Shaping a minibinder against the protease Prp

We start with a helical minibinder of 67 residues, set against a mostly helical surface of the ribosomal processing cysteine protease Prp from Bacillota. Every structure and change in binding here is computed, with nothing measured in the lab.

Target sequence: MTRAIFRTRAQRILGFEISGHSGYAEAGEDIVCAGVSSAVQLTVNAVVEIIGVAAQVRSRREDAFVSLTLPGEMDDECMQQCQIALRALLLQLELLEEECPEFLNVIHSEV

Starting binder: GPSSGGFFARAEEIRRTPEYRAFAERAEREGALRAFLESYRESKSPEEKLRLFPIARYYLFDKALNQ

The predicted pose of the binder on its target:
Amino acid sequence: MTRAIFRTRAQRILGFEISGHSGYAEAGEDIVCAGVSSAVQLTVNAVVEIIGVAAQVRSRREDAFVSLTLPGEMDDECMQQCQIALRALLLQLELLEEECPEFLNVIHSEV
Amino acid sequence: GPSSGGFFARAEEIRRTPEYRAFAERAEREGALRAFLESYRESKSPEEKLRLFPIARYYLFDKALNQ
Repeated sequence: MTRAIFRTRAQRILGFEISGHSGYAEAGEDIVCAGVSSAVQLTVNAVVEIIGVAAQVRSRREDAFVSLTLPGEMDDECMQQCQIALRALLLQLELLEEECPEFLNVIHSEV
Repeated sequence: GPSSGGFFARAEEIRRTPEYRAFAERAEREGALRAFLESYRESKSPEEKLRLFPIARYYLFDKALNQ
């Protein structure tokens, strides 16, 4: 099962971590893995490359781990842009979870 | 009947749009990541940027399944 944890505060998303293999199918045929990977890849690049925020991004291949954490201080415009990207990620993963609840769990963690 | 709000139903709807076709043509030429970054910079509104994410994500989803 893949776990996706979104860290929130006052309805803002501060970061996420995604870990674990889905167990849906083998690599190359895993619709859950493909759905998660495509969404995460675009989100990380939107935040880091387009918006230009110095987010901390960590990854480990061994356990399919990826995390992104926004910096503690940001101007309001950058924060609004990051919320667009992060909420789009959350929505996509919640839609996938709804279709494949045995293989993906989306968790909200208020901090 | 099929769910109108599910992941796969949304994918079918989006694949039928001209916006998806335009993105797919660009992605085939330049690569999906570059096509996304440039399209994102070109988008004029938050609504256009929000719509671009599912377009690009479903394109990458389809490519991953067809390899």

The binder's fourth helix lays F53, A56, R57, L60, F61 and L65 across the target, from A85 and A88 past L42 to I31. Its third helix brings F36, L37 and Y40 to the region around target I50, while its first puts F7 and F8 near target E99. Every swap is in the binder.

Q: Good or bad for binding: F7M with L37I?

A: Bad, by prediction. Binder F7 rests on target Q92, L95, L96 and E99, and L37 on target N45 and I50. Methionine gives up a broad ring, and isoleucine branches closer to the backbone, so either might loosen the fit. The variant has no reliable placement to show which.

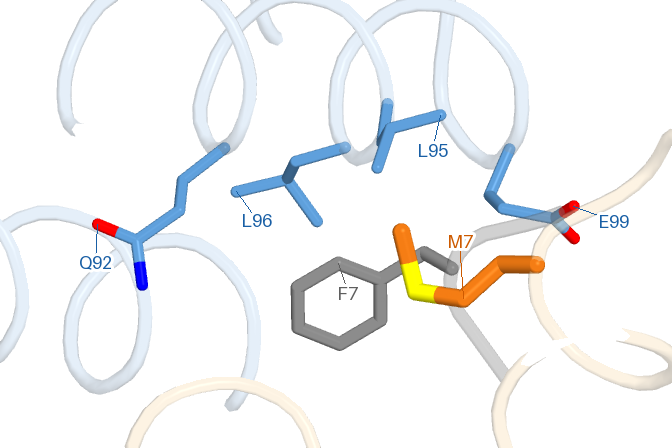
F7M beside target Q92, L95, L96 and E99, with the old side chain gray, the new one orange and target residues blue. Each close-up shows one of several predicted models, with close polar atoms joined by dashes; the text goes by what most predictions agree on, which may be fewer bonds.

Q: Does F61A improve binding to the target?

A: No, it makes predicted binding worse. Binder F61 covers target I31, A34 and G35. Alanine and glycine leave room on a helix for a large ring to lie close, and a lone methyl group probably cannot fill that space.

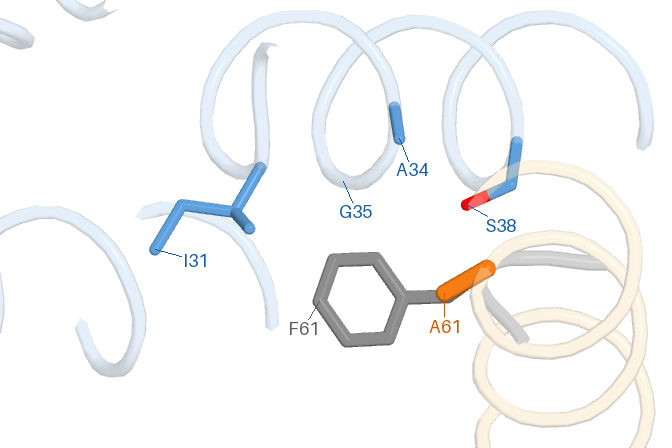
F61A, laid onto the earlier pose, with target I31, A34, G35 and S38.

Q: Does R10Q with F36L reduce the binder's affinity?

A: Yes, it reduces the predicted affinity. Binder R10 only grazes target L95, whereas F36 sits against the nonpolar target residues L42, A46 and I50. Leucine may cover that patch less fully, though the two swaps cannot be judged apart.

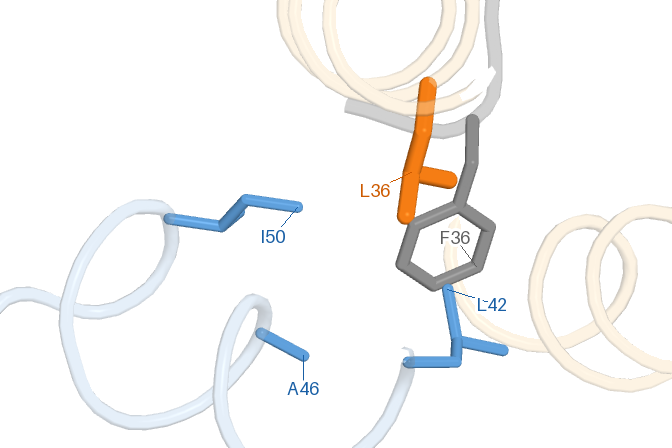
F36L near target L42, A46 and I50.

Q: Would Y58N with F61H make the binder better?

A: Probably not; it looks worse in the prediction. Binder Y58 hardly reaches target Q92. Histidine keeps a ring at 61, but a smaller, more polar one, which may suit target I31, A34 and G35 poorly. Asparagine, a weak helix former, could also contribute.

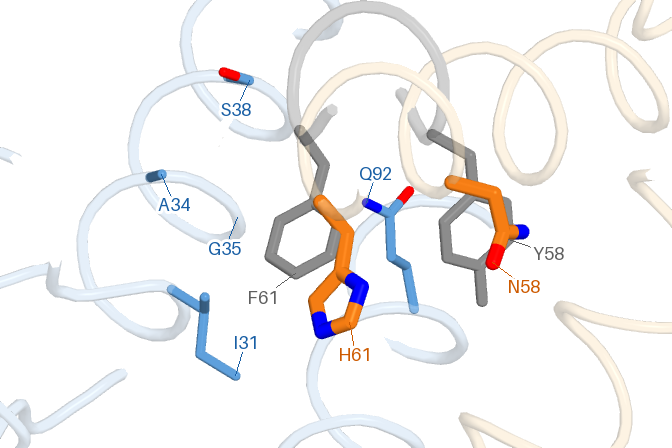
F61H and Y58N with target I31, A34, G35 and Q92.

Q: Good or bad for binding: F7M with L33Y?

A: Bad, as computed. Binder L33 brushes target L42 and N45, where tyrosine would add bulk and a hydroxyl. Both designs containing F7M fare worse, which hints that the ring against target L95 and L96 matters, but neither tests that swap alone.

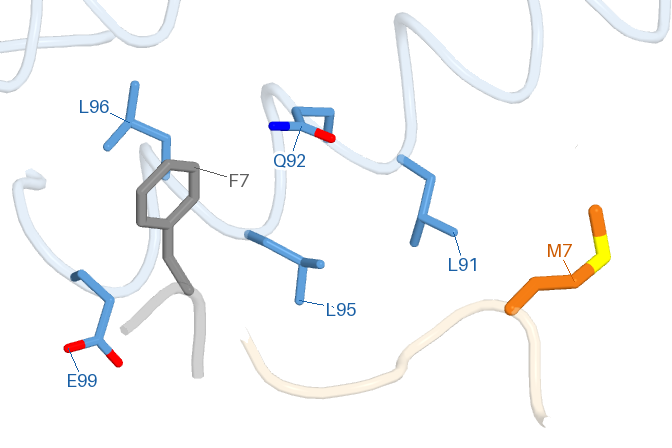
F7M, laid onto the earlier pose, with target Q92, L95, L96 and E99.

Q: Does F8Y with Y40F improve binding?

A: No, modelled binding gets worse. One swap adds a hydroxyl to the ring lying against target I31 and E99. The other removes one from binder Y40, which touches target I50 and hydrogen-bonds to target Q81. The cost could come from burying a polar group or from losing that bond.

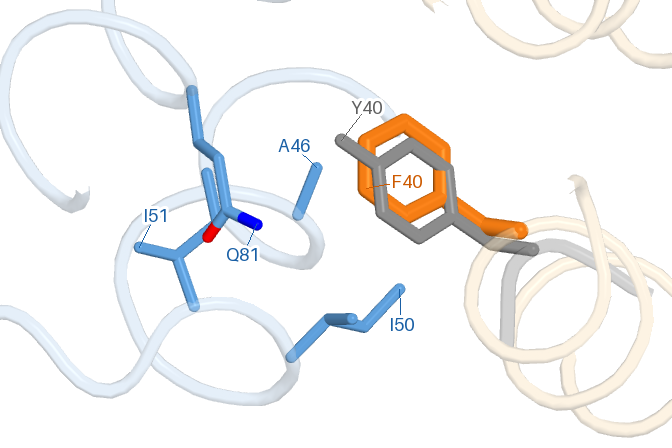
Y40F beside target A46, I50, I51 and Q81.

Q: Does R57K reduce affinity for the target?

A: Yes, it is predicted to. Binder R57 lies along target A39, L42, A88, L89 and Q92, hydrogen-bonding to T43 and to the backbone of A39 and A88. Lysine keeps the charge but lacks arginine's spread of hydrogen-bond donors, so it may leave that charge poorly satisfied in a largely nonpolar spot.

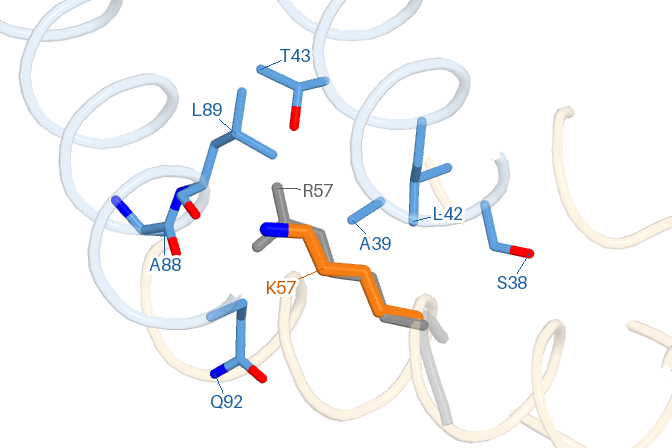
R57K among target A39, L42, T43, A88, L89 and Q92.

Q: Would Y58Q with L60Y make the binder better?

A: Probably not; the computed result is worse. Binder L60 meets target L42, leucine against leucine, and a longer, rigid tyrosine may crowd that contact. Losing the binder's Y58 ring near target Q92 is another possible cause.

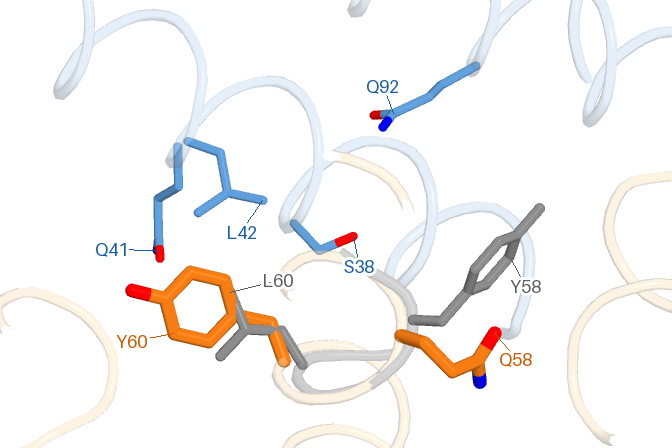
L60Y and Y58Q with target S38, Q41, L42 and Q92.

Q: Good or bad for binding: L60G?

A: Bad, according to the prediction. Glycine offers no side chain to target L42, and its flexibility tends to destabilize helices. Either effect could explain the loss. The starting design is still the running best.

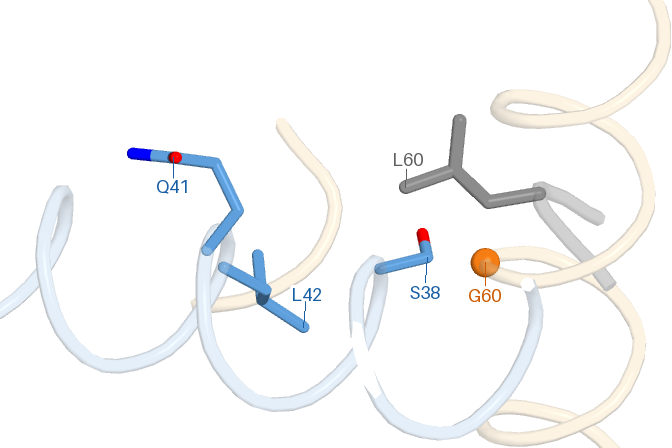
L60G beside target S38, Q41 and L42.

Q: Does L50F improve binding to the target?

A: Yes, predicted binding improves. Binder L50 only skims target I84 and A88. Phenylalanine settles against both and also reaches target R87 and L91, so the larger ring seems to cover nonpolar surface that leucine leaves open. L50F is carried forward in the running best.

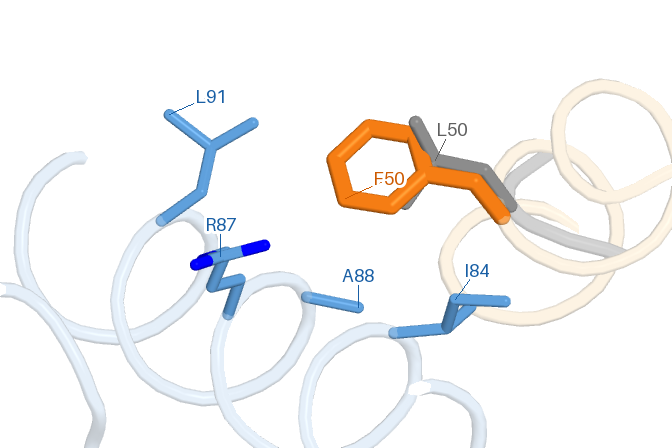
L50F with target I84, R87, A88 and L91.

Q: Does L60D with F61I reduce the binder's affinity?

A: Yes, predicted affinity falls sharply. In the running best, L60 contacts target S38 and L42, and F61 covers target I31, A34 and G35. Aspartate would put a charge beside a leucine, while isoleucine lacks the ring's flat face. Both are plausible causes.

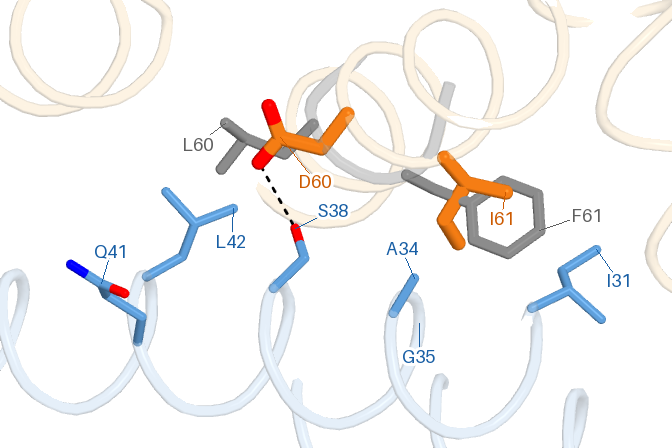
F61I and L60D with target I31, A34, G35, S38 and L42.

Q: Would F8V with F36I make the binder better?

A: Probably not; it looks far worse as modelled. Binder F8 leans on target I31 and E99, and F36 on target L42 and A46. Both rings give way to smaller, beta-branched side chains, which likely reach less far and sit less comfortably in helices.

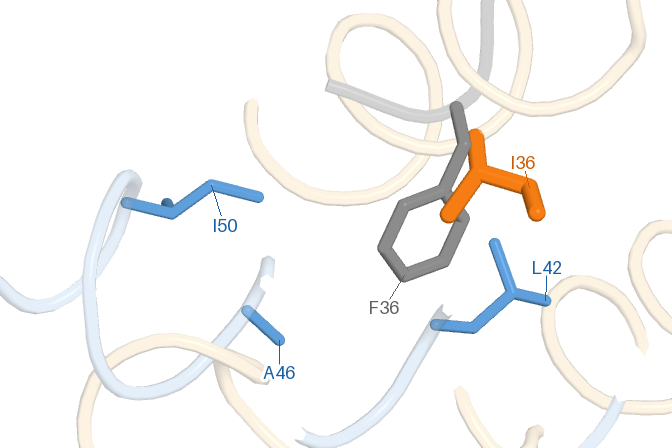
F36I, laid onto the earlier pose, with target L42, A46 and I50.

Q: Good or bad for binding: F50L with F53L?

A: Very bad, by prediction. F50L undoes the gain around target I84, R87, A88 and L91, and F53L removes the ring over target A46, A85 and A88. Such small alanines probably need a large partner, although F53L's share of the loss is not isolated.

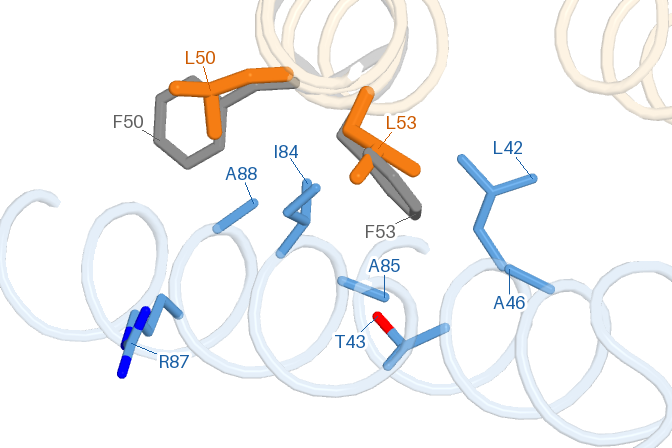
F53L and F50L with target A46, I84, A85, R87 and A88.

Q: Does L65F improve binding?

A: No, it makes predicted binding far worse. Binder L65 nestles against target E29, I31 and A34, where a loop enters a helix. A rigid ring may not fit this corner, but the variant cannot be placed with confidence, so crowding remains a guess.

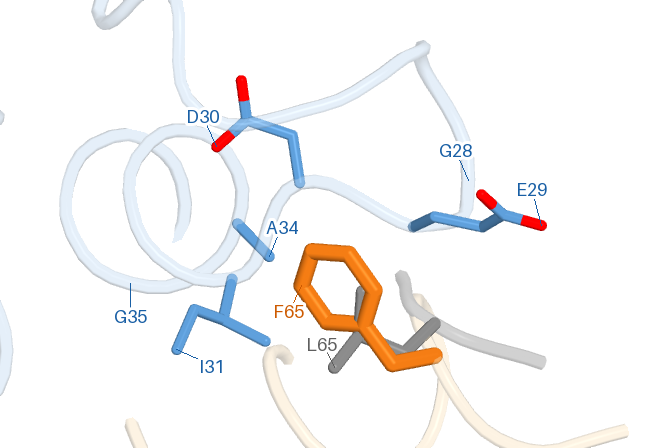
L65F, laid onto the earlier pose, with target E29, D30, I31 and A34.

Q: Does K49Q with R57A reduce affinity for the target?

A: No, it greatly raises the predicted affinity. Binder position 49 scarcely meets target I84 before or after. At 57, arginine's network disappears, and alanine makes a backbone hydrogen bond to target S38. Elsewhere, binder Y40 gains contact with target A46, and binder R41 with target I50.

Perhaps burying a long, charged side chain costs more than its hydrogen bonds repay, and alanine lets the helices settle closer. That would also fit lysine's poor showing, though K49Q may contribute. Both swaps join the running best.

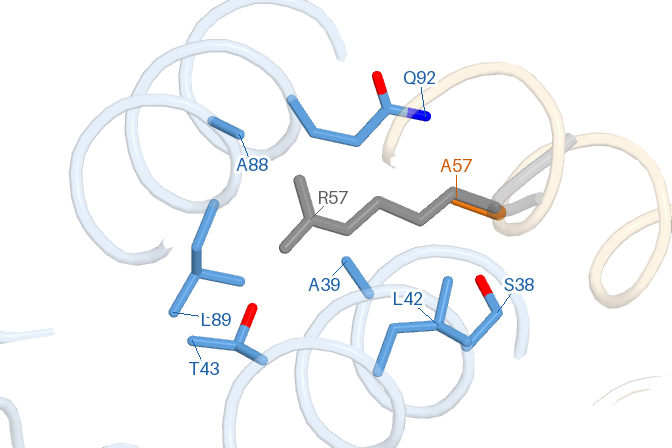
R57A among target S38, A39, L42, T43, A88 and Q92.

Q: Would F50Y make the binder better?

A: Probably, yes; the prediction improves. Tyrosine keeps the ring against target I84, R87 and A88, while the contact with L91 drops away. Its hydroxyl may suit a partly exposed position, but no new hydrogen bond appears, and the contacts do not explain the gain. F50Y is kept.

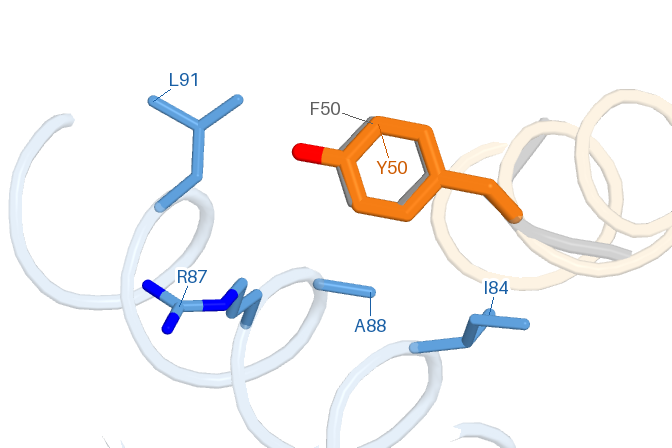
F50Y beside target I84, R87, A88 and L91.

The best design overall differs from the start by K49Q, L50Y and R57A. It is predicted to bind far better, and its interface is modelled with confidence.

Final binder: GPSSGGFFARAEEIRRTPEYRAFAERAEREGALRAFLESYRESKSPEEQYRLFPIAAYYLFDKALNQ

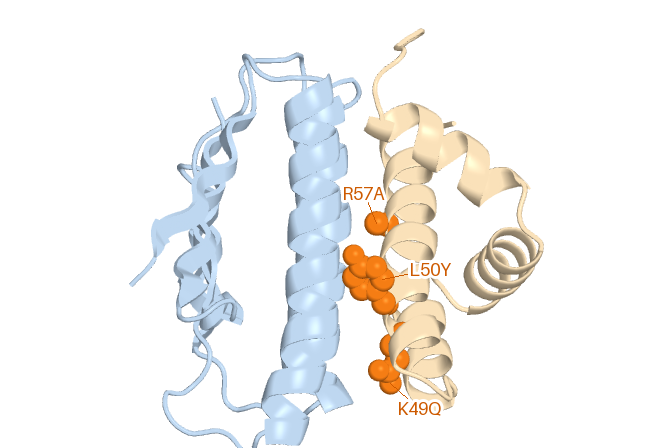
The whole final complex, with the target pale blue, the binder pale orange and the side chains that differ from the start as orange spheres.

So what does Prp want from a binder? The predictions favor broad nonpolar coverage, with aromatic rings over the target's small residues. On the binder's fourth helix, that means F61 over target A34 and G35, probably F53 over target A46, A85 and A88, and a ring at 50, preferably tyrosine, beside target I84 and R87. Leucine is favored at binder 60, against target L42, and at 65, against target I31. Binder F7, F8, F36 and Y40 look worth keeping on the flanks, though that evidence comes from paired swaps.

At binder 57, the predictions favor a small alanine, seen only together with Q49, over arginine or lysine. They argue against shrinking the interface rings, against glycine and probably charge or extra bulk at 60, and against phenylalanine at 65.